Q: What surface does the binder cover on the target, a cold-shock protein from Auritidibacter?

The target sequence: MPTGKVKFYDAEKGFGFIRTDDGQDIHLPSSALPAEVNKVRAGTRVEFGLAESRRGPQALSVQFLEKTPSVVKNTRPHAHDMASVVDDLIRLLDHASTELRKGKYPSSHQAQRIAQVMRRVADDFDA

The starting minibinder, 72 residues long: SGGEEEEEEEARALRRLKRVLERKLRRVRASGSPAALRRLLDEVMDRIQDPDLSPSQKPWLLDFFMEVFDMQ

In silico complex, binder last:
Amino acid sequence: MPTGKVKFYDAEKGFGFIRTDDGQDIHLPSSALPAEVNKVRAGTRVEFGLAESRRGPQALSVQFLEKTPSVVKNTRPHAHDMASVVDDLIRLLDHASTELRKGKYPSSHQAQRIAQVMRRVADDFDA
Amino acid sequence: SGGEEEEEEEARALRRLKRVLERKLRRVRASGSPAALRRLLDEVMDRIQDPDLSPSQKPWLLDFFMEVFDMQ
Repeated sequence: MPTGKVKFYDAEKGFGFIRTDDGQDIHLPSSALPAEVNKVRAGTRVEFGLAESRRGPQALSVQFLEKTPSVVKNTRPHAHDMASVVDDLIRLLDHASTELRKGKYPSSHQAQRIAQVMRRVADDFDA
Repeated sequence: SGGEEEEEEEARALRRLKRVLERKLRRVRASGSPAALRRLLDEVMDRIQDPDLSPSQKPWLLDFFMEVFDMQ
């Protein structure tokens, strides 16, 4: 996969450019950036795919190779810490499944906790 | 009165910037030179990255960059 550095990105215009390691300038549309990213520092190192566009090749599925993007994402936990969180989710889901089979949804608070833990796990796997 | 002078000065600076870059673009178009086009793109890229770039100039520079990029 190609790598390079972001030359600039402007969220209001919805585009920027990447300078590849071999010196090409590649169009960076807003759709190529991860969700929730609205600012990218010039010089940020990236790995990306290429897609065809009416303007020629453009960046696709940009991944940041450095840890300080403009929107902070959670770092991935160590595996044993992640296992603890996953075990907690399994216990919550087991209880919810049992109650659902009896025709009962979790309470509003229980449902919110399940959703919160599910989002945390998803974010951590995506980190 | 200070706010109006600053707005007028920014407008003059923007008009100057437009005049300079549009003239360079006309020369690039007349030459047909891929190297001249690349140099203009690099210049505009550098201006966009300037940390002191005026907020009033940036939207126009971004549009101008894409216009020149699309000539490739």

A: It covers a face of beta strands where the target exposes the rings of Phe8, Phe15 and Phe17, bordered by charged residues such as Lys7, Asp10, Lys13, Arg19, Asp25 and Arg55. The binder's second and third helices set hydrophobic side chains on the rings and polar ones around the rim. All structures and binding outcomes here are computed, not measured, and may be mistaken.

Q: Would tyrosine in place of the binder's Leu62, with glutamate in place of Asp63, tighten or loosen the grip?

A: Loosen it greatly, by prediction. In the third helix, Leu62 nestles among the target's Phe8, Asp10, Lys13 and Phe15, while Asp63 forms a salt bridge with that lysine. This candidate has no reliable placement on the target. Tyrosine may be too bulky, but either swap could be responsible. The start remains the running best.

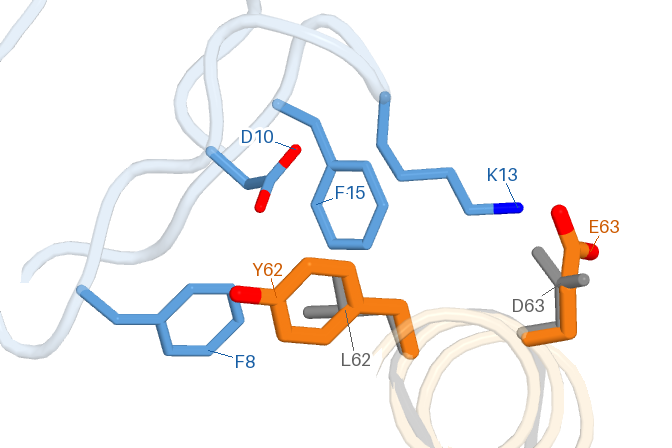
Tyrosine in place of Leu62 and glutamate in place of Asp63 are overlaid on the earlier pose, with old side chains gray, new ones orange, and target Phe8, Asp10, Lys13 and Phe15 blue. Each close-up shows one of several predicted models, with close polar atoms joined by dashes; some don't hold up in repeat predictions, and the text doesn't count them.

Q: My budget only covers improvements. Does asparagine in place of Asp52, with glutamine in place of Asp70, qualify?

A: It qualifies; predicted binding rises sharply. Position 52, in a binder loop, makes no lasting target contact either way. In the third helix, Asp70's salt bridge to target Arg55 gives way to glutamine resting against that arginine. Binder Met45 and Met66 lose contact with target Phe17 and Arg55, respectively. These contacts don't explain the gain, though shedding negative charge might. Both swaps enter the running best.

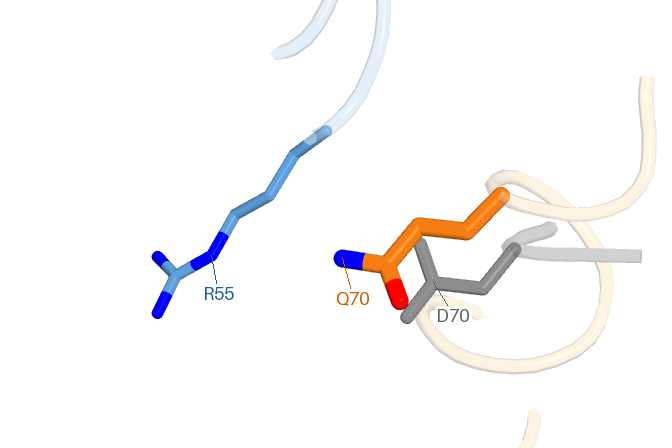
Glutamine in place of Asp70 is shown beside target Arg55.

Q: With leucine in place of Phe65, does the binder attach better than before?

A: No, it is predicted to attach less well. Phe65, in the third helix, lies against target Phe17. Leucine reaches both Phe17 and Phe8, while binder Met45 shifts from Phe8 toward target Phe17 and Asp25. Ring against ring may be a better fit than this rearranged packing.

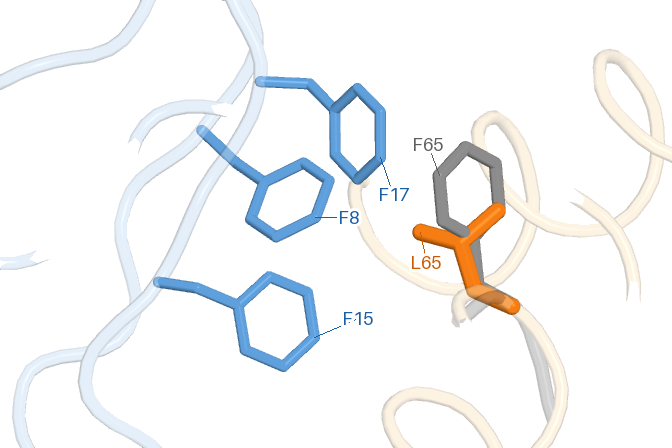
Leucine in place of Phe65 appears near target Phe8, Phe15 and Phe17, with the old binder overlaid on the new pose.

Q: Rate arginine in place of both Glu22 and Pro59: helps, hurts, or neutral?

A: Hurts badly, the prediction says. Position 22, in the first helix, stays out of steady contact. Pro59, in the third, only grazes target Lys13; arginine lies against it, and binder Gln49 loses its hydrogen bond to the backbone of target Lys7. Bringing positive charges together is a plausible cost, though the swaps aren't separated.

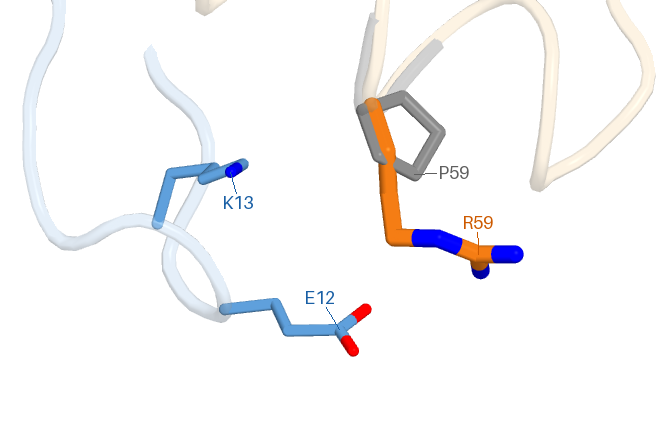
Arginine in place of Pro59 appears near target Glu12 and Lys13, with the old binder overlaid on the new pose.

Q: Tell me what arginine in place of Asp46 does to affinity.

A: Lowers it, as modelled. Neither side chain at this second-helix position holds a contact with the target, so the contacts leave the decline unexplained.

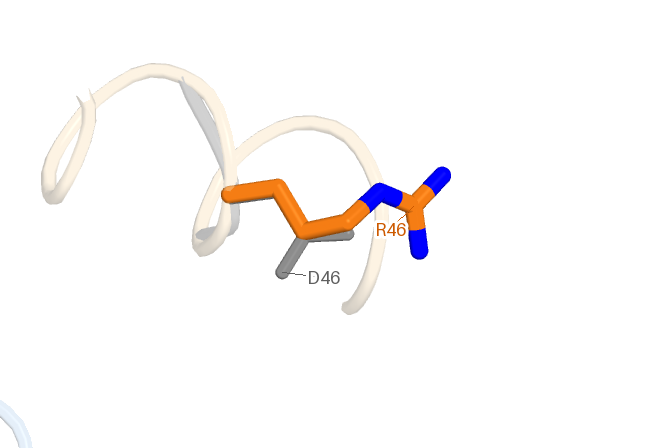
Arginine in place of Asp46 is shown with the old binder overlaid on the new pose and no target residue near enough to draw.

Q: Would glycine in place of Ser1, with aspartate in place of Gln70, bind better or worse than the running best?

A: Worse, by prediction. The binder's first residue has no steady hold on the target in either form. Asp70 restores the salt bridge to target Arg55, and binder Met66 meets that arginine again. This suggests glutamine suits the spot better despite the charge pairing, although the glycine could contribute.

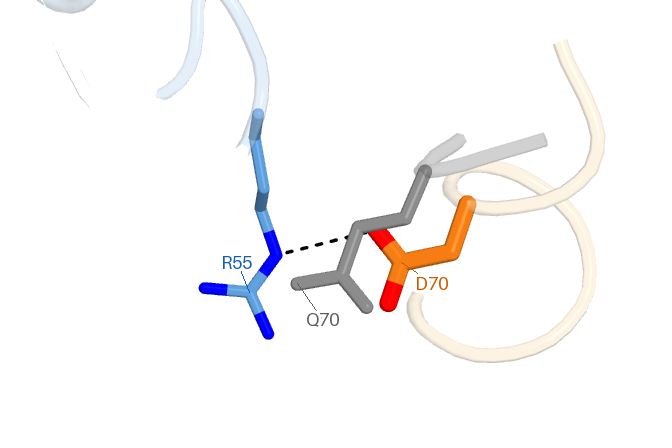
Aspartate in place of Gln70 is shown beside target Arg55.

Q: Would valine in place of Ile48, with tyrosine in place of Gln70, tighten or loosen the grip?

A: Loosen the modelled grip severely. Ile48, in the second helix, rests on target Phe8, and Gln70 on target Arg55. The candidate has no trustworthy bound arrangement. Valine may fall short of the ring, or tyrosine may crowd the arginine's loop.

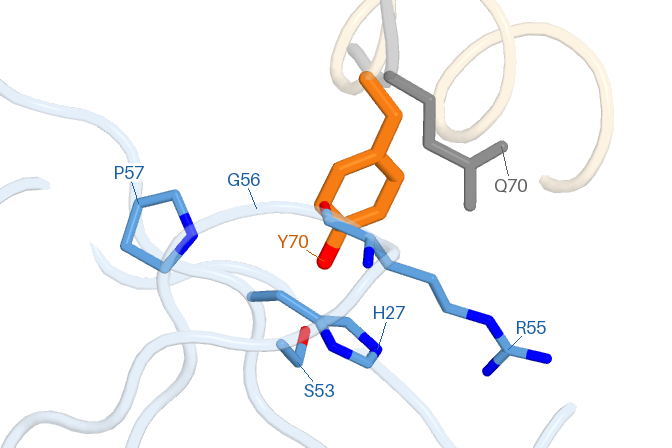
Tyrosine in place of Gln70 is overlaid on the earlier pose near target His27, Ser53, Arg55, Gly56 and Pro57.

Q: Does serine in place of Gln70, alone, earn a place in my budget?

A: It doesn't; expected binding drops steeply, and the binder's position becomes uncertain. Serine is neutral and polar like glutamine, so removing the charge here is apparently not enough. Glutamine's length probably matters for lying along target Arg55.

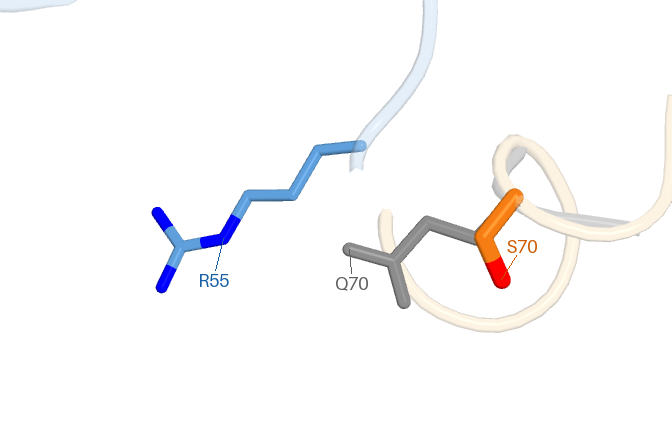
Serine in place of Gln70 is overlaid on the earlier pose beside target Arg55.

Q: Does the binder attach better with glutamine in place of Phe65?

A: No, far less well in the prediction. Phe65 meets target Phe17, whereas the glutamine candidate finds no convincing seat. A polar amide is probably a poor cover for that ring. With leucine also falling short, the position seems to favor an aromatic side chain.

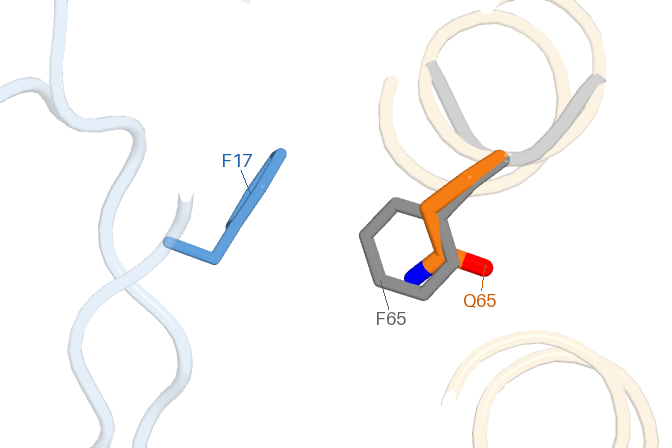
Glutamine in place of Phe65 is overlaid on the earlier pose beside target Phe17.

Q: How do you rate leucine in place of Arg38, with tyrosine in place of Asp63?

A: It hurts predicted binding greatly. Arg38, in the second helix, forms a salt bridge with target Asp25, despite sitting near the positive target Arg19. Asp63 pairs with target Lys13. Neither replacement can make a salt bridge, which may be why no dependable complex emerges, but the blame can't be divided.

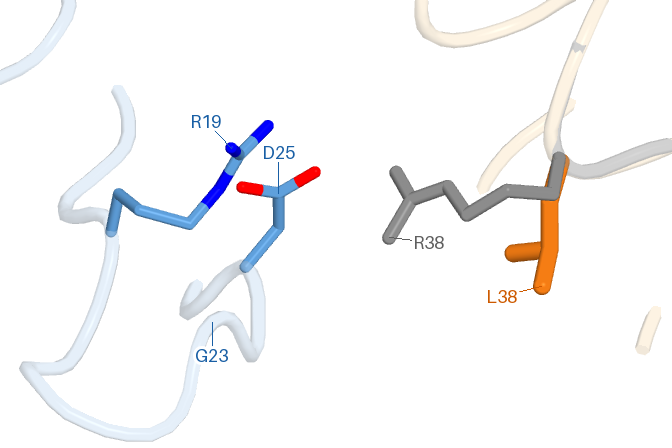
Leucine in place of Arg38 is overlaid on the earlier pose near target Arg19, Gly23 and Asp25.

Q: What does tyrosine in place of Phe69, with aspartate in place of Gln70, do to affinity?

A: Lowers the computed affinity. Phe69, in the third helix, touches target Phe17 and Asp25; tyrosine keeps Phe17 but trades Asp25 for Arg55. Binder Asp70 adds a salt bridge to that arginine. Again the bridge accompanies a decline, though the new hydroxyl may share responsibility.

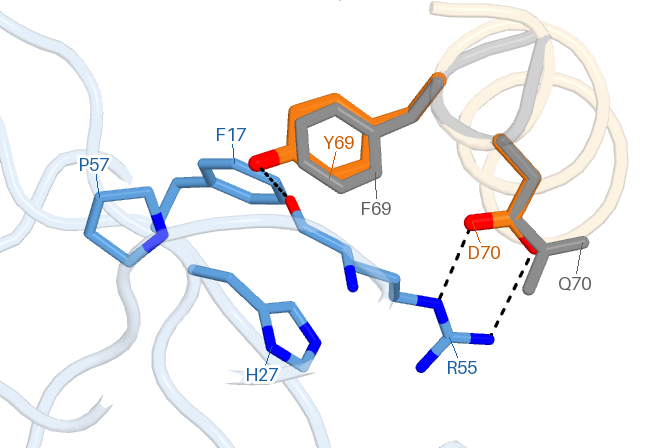
Tyrosine in place of Phe69 and aspartate in place of Gln70 appear near target Phe17, His27, Arg55 and Pro57, with the old binder overlaid on the new pose.

Q: Would lysine in place of Arg38, with tryptophan in place of Phe69, bind better or worse than the running best?

A: Neither; it is predicted to be about the same. Lysine gives up the bridge to target Asp25 but also escapes the like charge of target Arg19. Tryptophan stays on target Phe17 while leaving Asp25. Costs and benefits may cancel, and neither swap is kept.

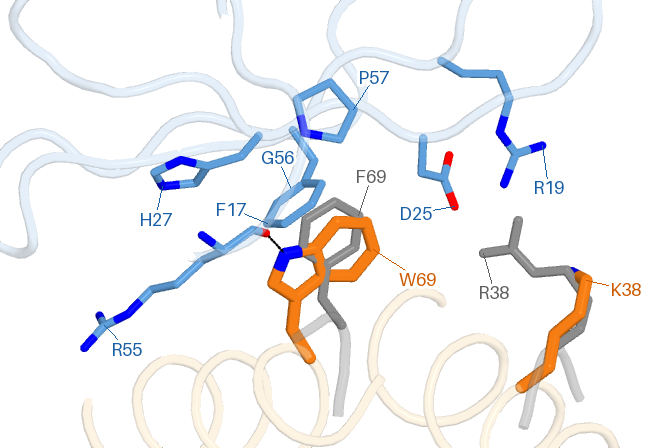
Tryptophan in place of Phe69 and lysine in place of Arg38 are shown with target Phe17, Arg19, Asp25, His27 and Arg55.

Q: Would methionine in place of Gln49, with valine in place of Leu62, tighten or loosen the hold?

A: Loosen it considerably, as computed, leaving no clear docking position. Methionine cannot replace the hydrogen bond from Gln49, in the second helix, to the backbone of target Lys7. Valine has less reach than leucine toward target Phe8 and Phe15, and suits helices less well. Either could explain the loss.

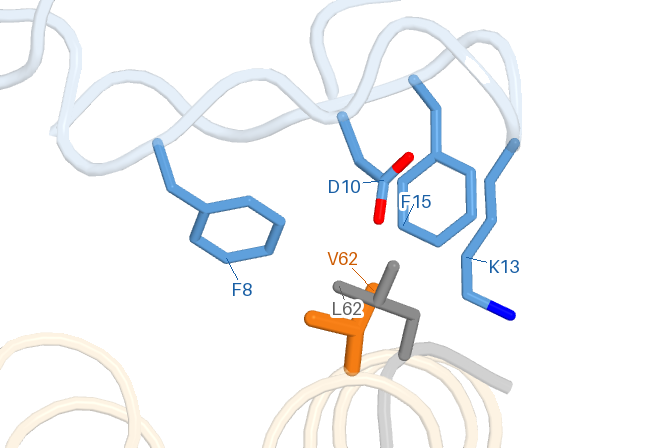
Valine in place of Leu62 is shown among target Phe8, Asp10, Lys13 and Phe15.

Q: Is tyrosine in place of Arg38, with glutamine in place of Ile48, worth my budget?

A: It isn't; predicted binding falls a long way, and the new contacts can't be read reliably. Tyrosine removes the charge that pairs with target Asp25, while glutamine puts a polar group where isoleucine covers target Phe8. Both are plausible costs.

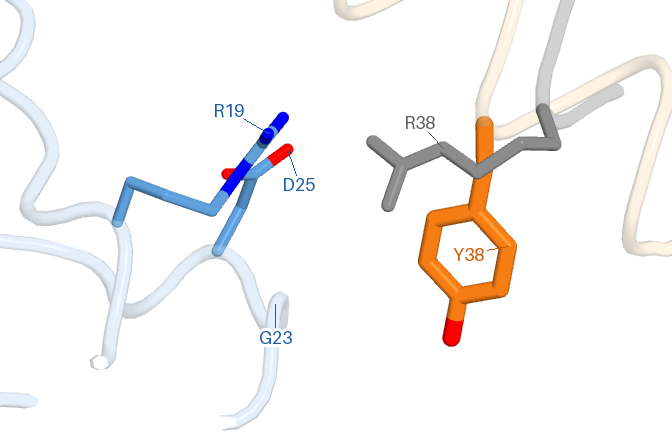
Tyrosine in place of Arg38 is shown near target Arg19, Gly23 and Asp25.

Q: With methionine in place of Leu41, does the binder attach better?

A: Yes, it is predicted to attach better. Leu41, in the second helix, has no regular target contact, while the longer methionine just brushes target Asp25. Binder Phe69 gains contact with target His27 and Gly56, although binder Leu62 leaves target Phe15. The benefit may come indirectly, through how the helices settle. Met41 joins the running best.

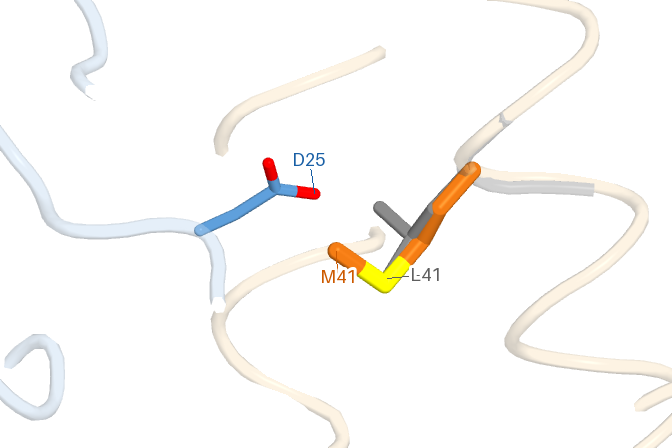
Methionine in place of Leu41 appears beside target Asp25, with the old binder overlaid on the new pose.

Q: Rate serine in place of Pro59: helps, hurts, or neutral?

A: Hurts, in the prediction. Serine turns a glancing touch on target Lys13 into a hydrogen bond, but binder Phe69 loses target Gly56 and Pro57. Proline's rigidity may help position the third helix, and that may be worth more than the new bond.

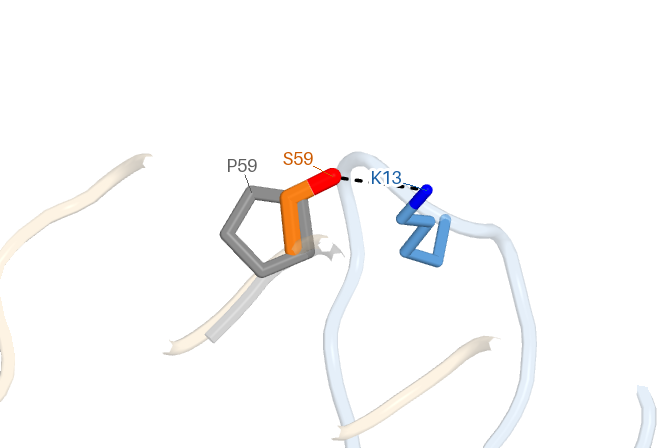
Serine in place of Pro59 is shown beside target Lys13.

Q: Tell me what asparagine in place of Gln49, with glutamine in place of Leu62, does to affinity.

A: Raises it, as modelled. Asn49 keeps the hydrogen bond to target Lys7's backbone, though not Gln49's bond to its side chain. Gln62 stays against target Phe8 and Lys13 but leaves Asp10, which also loses its salt bridge with binder Lys58. Meanwhile the backbone of binder Pro59 gains a hydrogen bond to Lys13, and binder Phe65 reaches target Asp25. Glutamine may suit this boundary between rings and charges, but neither swap can take sole credit. Both are carried forward.

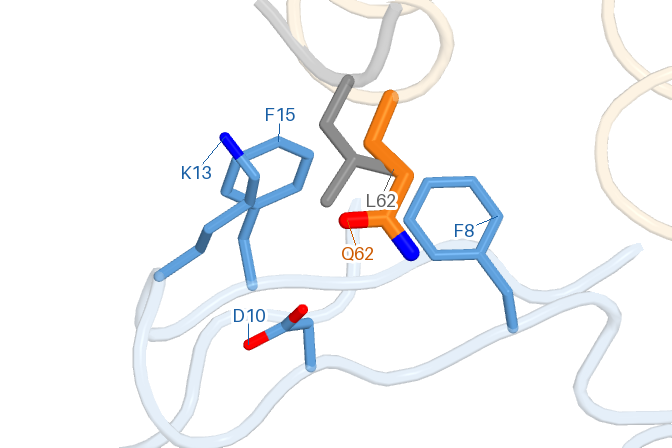
Glutamine in place of Leu62 is shown among target Phe8, Asp10, Lys13 and Phe15.

Q: Would arginine in place of Pro59, with tyrosine in place of Phe69, bind better or worse than the running best?

A: Far worse, by prediction. Arg59 keeps the backbone bond to target Lys13 but brings a positive side chain against it. Phe69 spans target Phe17, Asp25, His27, Arg55, Gly56 and Pro57; tyrosine rests only on Phe17 and His27, adding a hydrogen bond to Pro57's backbone. Binder Arg38 also loses its bridge to Asp25. Repulsion, reduced packing or both may outweigh the added bond.

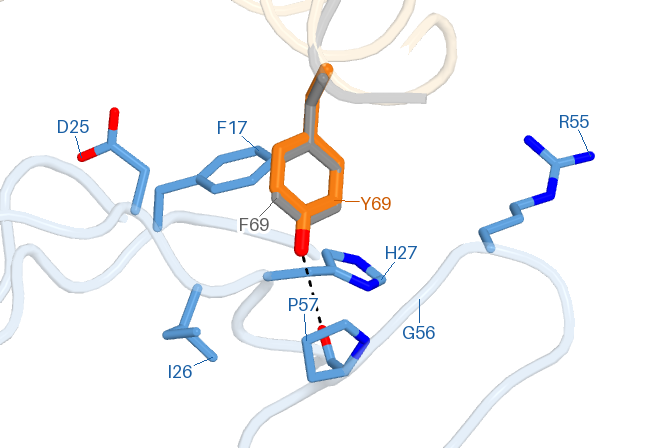
Tyrosine in place of Phe69 is shown among target Phe17, Asp25, His27, Arg55, Gly56 and Pro57.

Q: Which design comes out best overall?

A: The one carrying Met41, Asn49, Asn52, Gln62 and Gln70. It is predicted to bind far better than the start, with a confidently modelled interface.

Its sequence: SGGEEEEEEEARALRRLKRVLERKLRRVRASGSPAALRRLMDEVMDRINDPNLSPSQKPWLQDFFMEVFQMQ

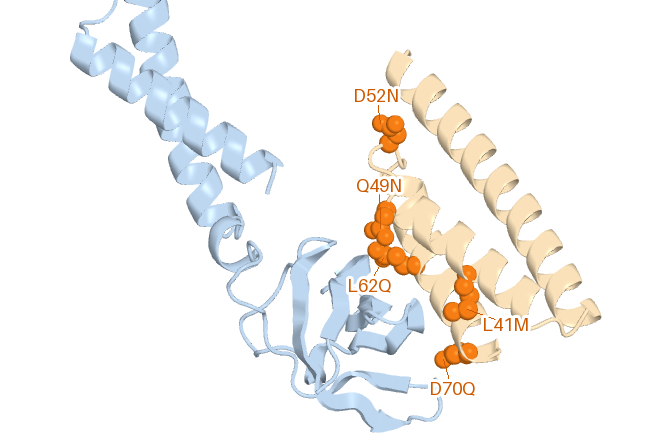
The whole final complex shows the target in pale blue and the binder in pale orange, with side chains that differ from the start as orange spheres.

Q: What does this target want from a binder?

A: The predictions favor hydrophobic cover for its exposed rings: binder Met45 and Ile48 on target Phe8, Met66 on Phe15 and Phe17, and phenylalanines at 65 and 69 on Phe17. Tryptophan at 69 appears tolerated, at least alongside lysine at 38.

Around the rim, they favor binder amides: Asn49 at the backbone of target Lys7, Gln62 beside target Phe8 and Lys13, and Gln70 along target Arg55. They also favor methionine at 41 near target Asp25 and proline at 59. The best design keeps salt bridges from its Arg38, Asp42 and Asp63 to target Asp25, Arg19 and Lys13, respectively.

They disfavor leucine or glutamine at 65, serine at 59 or 70, and arginine at 46. Arginine at 59, tyrosine at 69, aspartate at 70, tyrosine or valine at 62, and smaller or polar residues at 48 also look unpromising, though only from paired swaps. On this surface, the predictions give little reason to trade close packing for an extra hydrogen bond or salt bridge.